Substitutions in a minibinder against a fibronectin type-III domain protein

Target, a fibronectin type-III domain-containing protein from the Bacteroidota/Chlorobiota group: MKSMPVTNVSVTRGDENGEINITWDSLRHAELYVIQYGTGSRGDQKEDVSWKVADIINESNYTIKGLKKSKTYLFRVAAVTAKKQGPWSKTVKKSIDNN

Starting binder, 76 residues: MFKNFEELFEFAEKFNSKEIKEIGKSRFKAIFIALFNSVYENGKDEDEDEFAKELFSQFEPFLELKLKKIRKKKKR

Folding the sequences together gives this model.
């Protein structure tokens, strides 16, 4: 009955260098999803990430572009409605490879 | 937060009344909530004027991008 976190967040390599595809399971009551990403500097696993909004969309997938090669990014998704934003998903980590 | 939110959202509605008609009020508010929270999480809530400046500096360009996408879909 209460707001549920987005689940099954999956990050895969996109079609072009510096792109990733992010997907998740849709939530019944979600109107939009807010997608955030950021870099953890030396301590990738710490909670000092400066999160940036990638987009706010009404689908359960998104392609983030322009990510730097050989960097590790952290990703999270939350559902948002006209009433409130729900809890963040588990954070997913992905390194951007040249190959 | 909720009192400051209502005042800022009312301003957003007044200055974007045309955009609301294209986007829809529910979707417009959801976008505003997500960006409001993003600015809040970055620790910009110490000065209400600076918070509002930062919020609208992100909100207005984001709306323009969304409107461009909507108009492109309608013309196809």
């Amino acid at each position: 009955m209460k707001s549920m976190p987005v689940t099954n967040v999956s990050v895969t390599r996109g079609d072009e260098n510096g792109e990733i595809n992010i997907t998740w399971d849709s939530l019944r009551h979600a109107e939009l999803y807010v997608i955030q990403y950021g870099t953890g500097s030396r301590g990738d696993q710490k909670e000092d990430v400066s999160w940036k909004v990638a987009d706010i969309i009404n689908e359960s997938n998104y392609t983030i572009k322009g990510l730097k090669k050989s960097k590790t990014y952290l990703f999270r998704v939350a559902a948002v409605t006209a009433k409130k934003q729900g809890p963040w998903s588990k954070t997913v980590k992905k390194s951007i490879d040249n190959n | 937060m909720f009192k400051n939110f209502e005042e800022l959202f009312e301003f957003a509605e007044k200055f974007n009344s045309k955009e609301i008609k294209e986007i829809g009020k529910s979707r417009f508010k959801a976008i505003f909530i997500a960006l409001f929270n993003s600015v809040y999480e970055n620790g910009k809530d110490e000065d209400e004027d600076e918070f509002a400046k930062e919020l609208f500096s992100q909100f207005e360009p984001f709306l323009e991008l969304k409107l461009k996408k909507i108009r492109k879909k309608k013309k196809r």

The site lies on the target's strands and neighboring loops. It includes nonpolar Leu32, Val34, Val53, Ile56 and Val80, charged Glu31, Asp55 and Arg76, and the loop from Thr81 to Gln85. The binder meets it with helices 3 and 4.

All structures are computed, and each binding outcome reflects how a structure prediction model rates the interface, not a measurement. Each mutant is made from and compared with the template, the best design so far. Substitutions are always in the binder.

1. What does Asn37→Leu, in helix 3, do to the starting binder? Predicted affinity falls sharply. Asn37 hydrogen-bonds to the target's Gln85, whereas with leucine the model cannot place the binder reliably. Leucine is similar in size but has no polar group, which suggests that this spot needs a hydrogen-bonding partner.

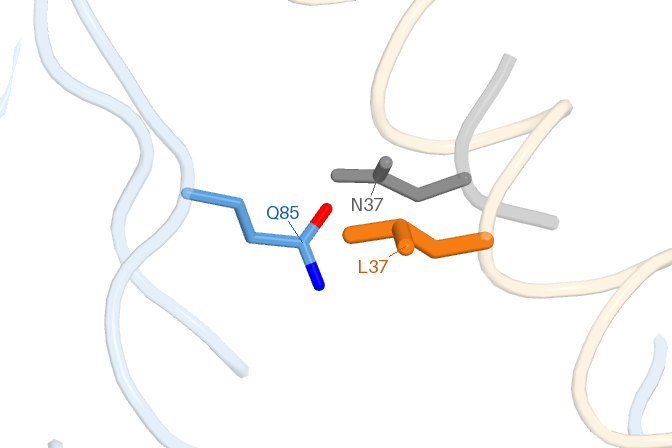
Asn37→Leu beside Gln85, with the old side chain in gray, the new one in orange and the target in blue. Throughout, dashed lines are the polar contacts of just the one model drawn; the text counts only contacts that most of the models share.

2. How does Lys66→Phe, in helix 4, fare? It underperforms badly in silico. Lys66 forms a salt bridge with the target's Asp55 and a hydrogen bond to the backbone of target Ile56. Phenylalanine can make neither and finds no lasting contact, a likely reason for the drop. Helix 3 also loses its hydrogen bonds to target Glu31.

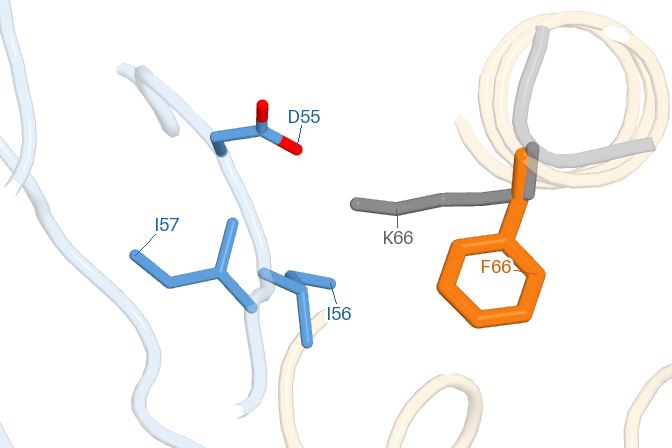
Lys66→Phe with target Asp55, Ile56 and Ile57.

3. What follows from Ala34→Asp, in helix 3? The mutant is far less likely to bind, by the model. Ala34 nestles against the target's Val34, Ile56 and Val80, while the aspartate version has no dependable predicted arrangement. Burying a carboxylate among these nonpolar groups would strip away its water with little in return.

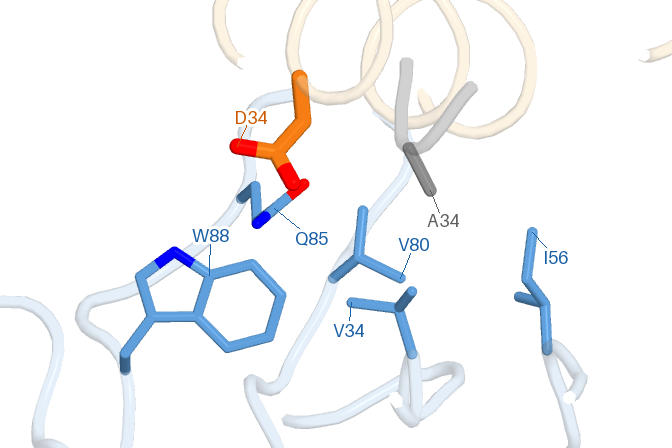
Ala34→Asp, overlaid on the template's pose, with target Val34, Ile56 and Val80.

4. And Ile33→Met, one position earlier? The predicted effect is negative. Ile33 lies against the target's Val80, Ala82, Lys83 and Lys84. Methionine keeps the loop contacts and reaches Gln85 but leaves Val80, and the backbone hydrogen bond from binder Arg27 to target Glu31 disappears. The branched isoleucine may fit here more snugly than a long, flexible chain.

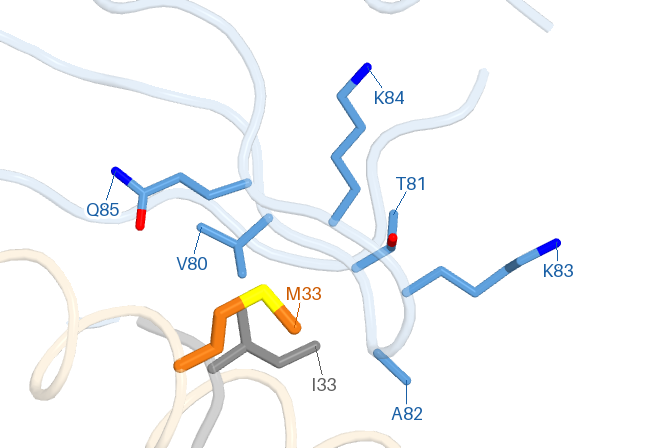
Ile33→Met with target Val80 and the loop from Thr81 to Gln85.

5. How does Ala34→Gly compare with the template? Predicted affinity falls, though less than with aspartate. Without alanine's methyl group, the residue loses target Val34 and only grazes Ile56, Val80 and Gln85. Glycine adds no charge, but it probably leaves a gap and may loosen the helix.

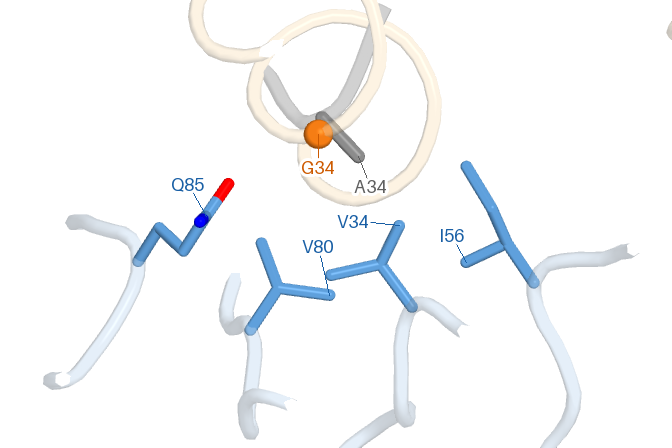
Ala34→Gly with target Val34, Ile56, Val80 and Gln85.

6. What is the effect of Ser26→Trp, in helix 3? The model makes binding much less likely. Serine's hydrogen bond to the target's Glu31 gives way to a contact between tryptophan and target Ala82. Neighboring Arg27 also loses its backbone bond to Glu31. The large ring may disturb how this end of the helix sits.

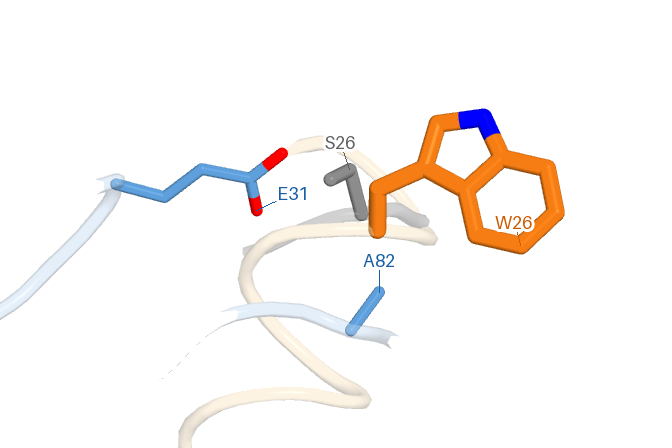
Ser26→Trp with target Glu31 and Ala82.

7. What happens with Ile31→Glu, also in helix 3? The predicted effect is strongly negative. Ile31 rests on the target's Leu32 and Ile56, and with glutamate there the model finds no convincing complex. A charged group presumably makes a poor cover for these hydrophobic side chains.

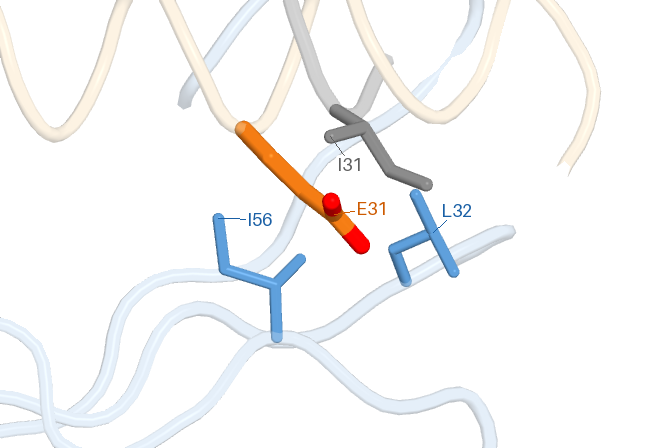
Ile31→Glu with target Leu32 and Ile56.

8. Back in helix 4, how does Lys66→Asn perform? It outperforms the template in silico. Asparagine gives up the salt bridge to target Asp55 but keeps the hydrogen bond to the Ile56 backbone, and binder Phe62 gains contact with target Val53 and Ala54. Taken with the phenylalanine mutant, this suggests that the backbone bond matters more here than the charge, and that a shorter donor lets the helix settle closer. Asn66 is carried forward.

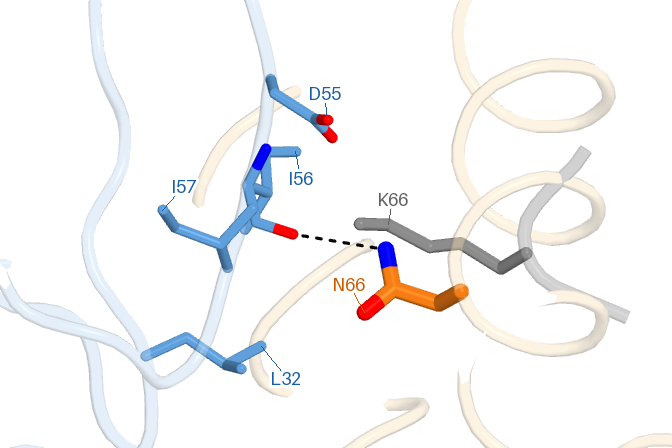
Lys66→Asn with target Leu32, Asp55, Ile56 and Ile57.

9. What does Lys69→Arg, about a turn further along, do? Predicted affinity rises. In the template, Lys69 pairs with the target's Asp55. Arginine keeps that salt bridge and adds a hydrogen bond to the Ile56 backbone, plausibly because its broad guanidinium group can serve both partners. Binder Arg27 and Ala30 also come against target Glu31, while Ser26 loses its hydrogen bond there, so that bond appears dispensable. The template now carries Asn66 and Arg69.

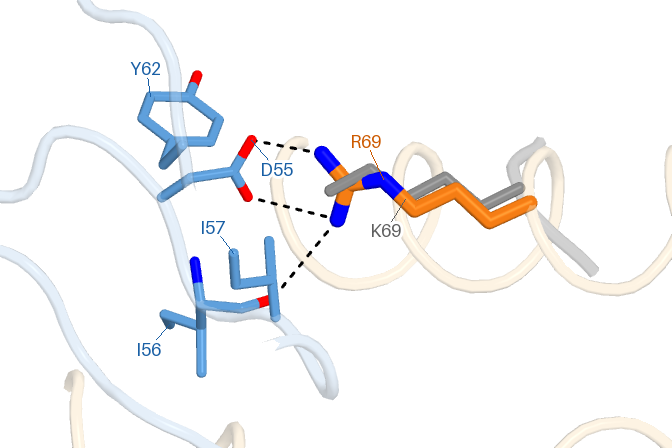
Lys69→Arg with target Asp55, Ile56, Ile57 and Tyr62.

10. How does Lys74→Arg, near the end of helix 4, turn out? Predicted affinity is essentially unchanged. Neither side chain makes lasting contact with the target, so arginine's extra hydrogen-bonding capacity seems to go unused. The template keeps Lys74.

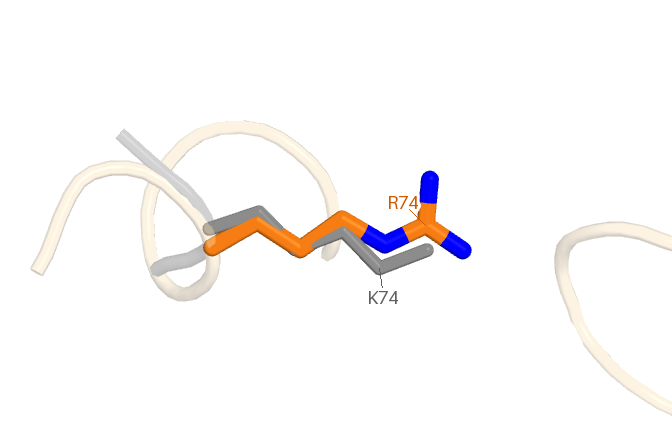
Lys74→Arg, with no target residue near enough to draw.

11. What about Leu65→Arg, in the same helix? The mutant performs about as well as the template in silico. Leucine only brushes the target's Asp55, whereas arginine forms a salt bridge with it and hydrogen-bonds to the Ala54 backbone. Binder Arg27 also reaches target Asn58. These gains bring no clear benefit, perhaps because Arg69 already engages Asp55. Leu65 stays.

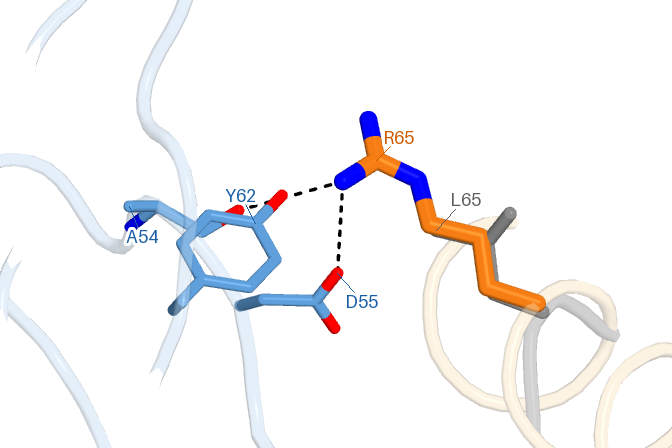
Leu65→Arg with target Ala54, Asp55 and Tyr62.

12. What comes of Arg27→Met, in helix 3? Predicted affinity drops steeply. Like arginine, methionine lies against the target's Glu31 and Leu32, and the mutant even gains a backbone hydrogen bond to Glu31. The contacts do not explain the result. Losing a positive charge near that glutamate is one possible cause.

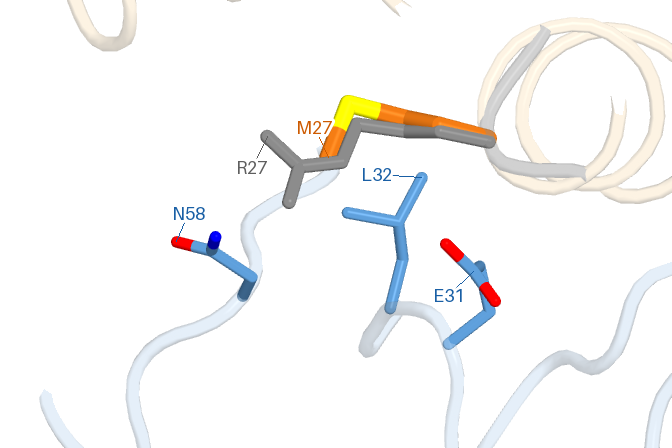
Arg27→Met with target Glu31, Leu32 and Asn58.

13. How does the model judge Lys29→Trp, in helix 3? Binding becomes less likely. Both side chains touch the target's Ala82, but in the mutant binder Arg27 loses contact with target Glu31, and Arg69 loses its bond to the Ile56 backbone. The bulky ring may nudge the whole binder out of position.

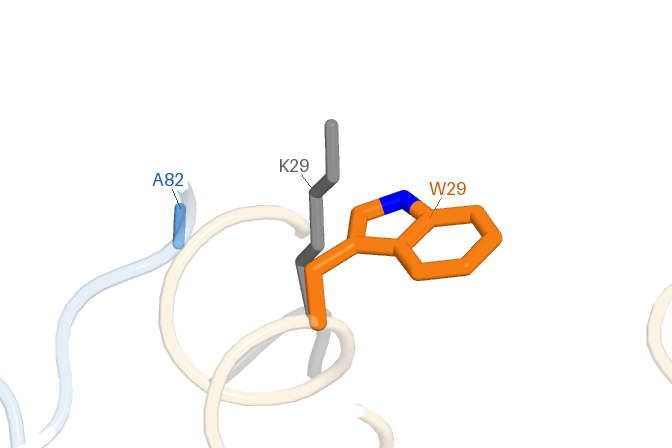
Lys29→Trp with target Ala82.

14. What does Leu67→Val, in helix 4, change? The predicted effect is neutral. Although it follows Asn66 directly, position 67 has no persistent contact with the target as either residue, and the smaller side chain appears tolerated. The template retains leucine.

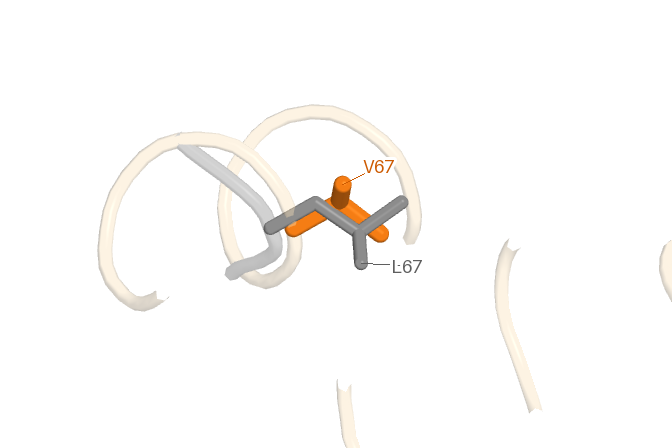
Leu67→Val, with no target residue close enough to show.

15. How does Ala34→Glu fare in the current template? It underperforms by a wide margin in silico. Alanine here touches the target's Val34 and Ile56, while glutamate leaves the binder's placement uncertain. Together with the aspartate and glycine mutants, this points to a tight, nonpolar space that suits a methyl group.

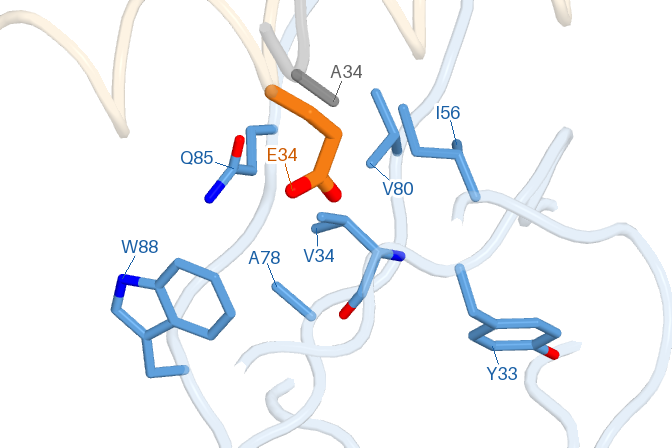
Ala34→Glu, overlaid on the template's pose, with target residues including Val34, Ile56 and Val80.

16. What is the result of Phe62→Asp, in helix 4? By the model, this mutant is much less likely to bind. Phe62 spreads across the target strand from Val53 to Ile56, and no reliable complex emerges with aspartate. The substitution removes a broad hydrophobic surface and brings a negative charge near target Asp55, and either could be responsible.

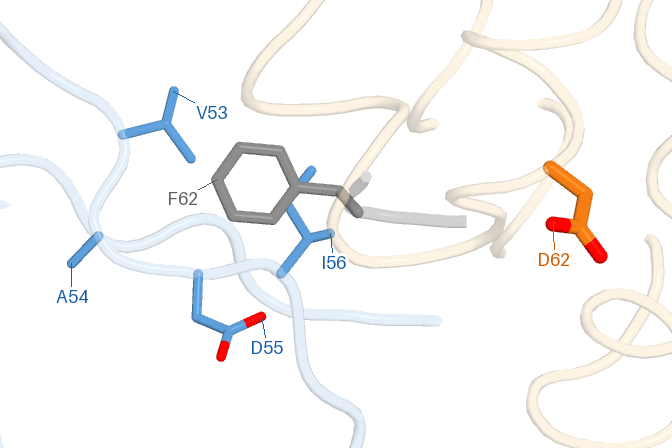
Phe62→Asp, overlaid on the template's pose, with target Val53, Ala54, Asp55 and Ile56.

17. What does Phe2→Lys, in helix 1, do? Predicted affinity holds about steady. Neither residue engages the target, which probably explains why so different a side chain matters so little. Binder Ser26 regains its hydrogen bond to target Glu31, without evident benefit. Phe2 is kept.

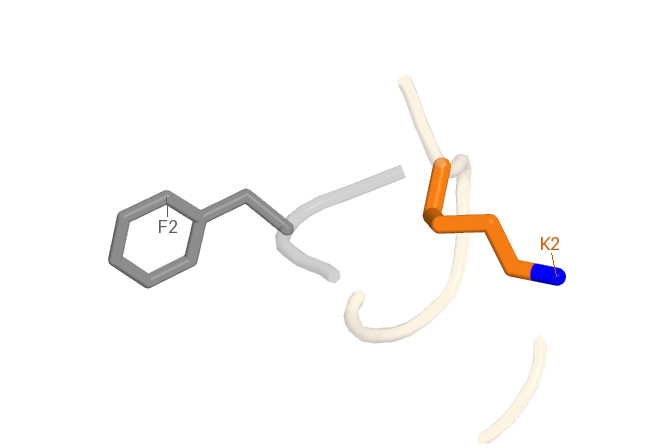
Phe2→Lys, with the old binder overlaid on the new pose and no target residue near enough to draw.

18. How does Leu35→Glu, in helix 3, perform? There is a large fall in predicted affinity. Leucine touches the target's Val53 and Ile56, but glutamate retains only Ile56. Binder Arg27 also slips off target Glu31, and Arg69 loses its bond to the Ile56 backbone. A charge on this nonpolar patch seems to unsettle the wider interface.

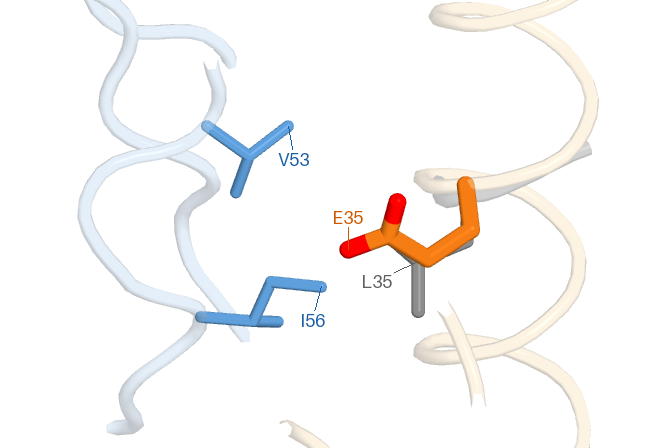
Leu35→Glu with target Val53 and Ile56.

The best design is mutant 9, which carries Lys66→Asn and Lys69→Arg. It far outperforms the starting binder in silico, and its interface is predicted with confidence.

Final sequence: MFKNFEELFEFAEKFNSKEIKEIGKSRFKAIFIALFNSVYENGKDEDEDEFAKELFSQFEPFLELNLKRIRKKKKR

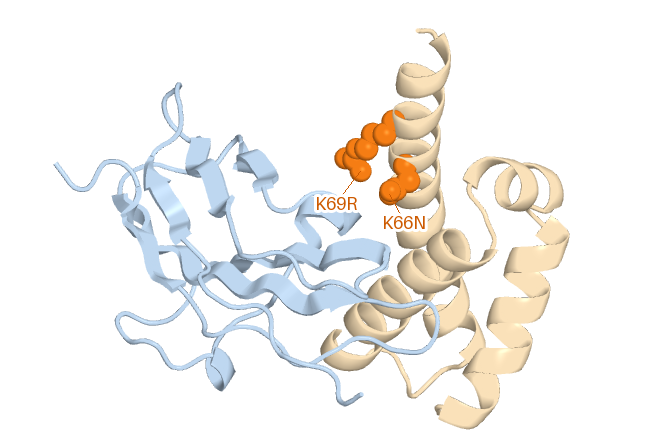
The final complex, with the target in pale blue, the binder in pale orange and the substituted side chains, Asn66 and Arg69, as orange spheres.

What does this target want from a binder? The predictions favor a nonpolar center over its Leu32, Val34, Val53, Ile56 and Val80. The binder supplies this with hydrophobic Ile31 and Leu35, branched Ile33, small Ala34 and aromatic Phe62. Ala30 also lies on this patch, though it is never varied.

Around that center, the predictions favor well-placed polar groups on the binder: a short donor, Asn66, for the target's Ile56 backbone, Arg69 for both that backbone and Asp55, Asn37 for Gln85, and Arg27 beside Glu31. Binder Glu41 pairs with target Arg76, but its contribution is untested.

The substitutions to avoid, by the model, are acidic residues at binder positions 31, 34, 35 and 62, glycine at 34, methionine at 27 or 33, bulky aromatics at 26, 29 or 66, and leucine at 37. Another salt bridge to Asp55 from position 65 brings no clear predicted gain, nor do the substitutions tried away from the interface.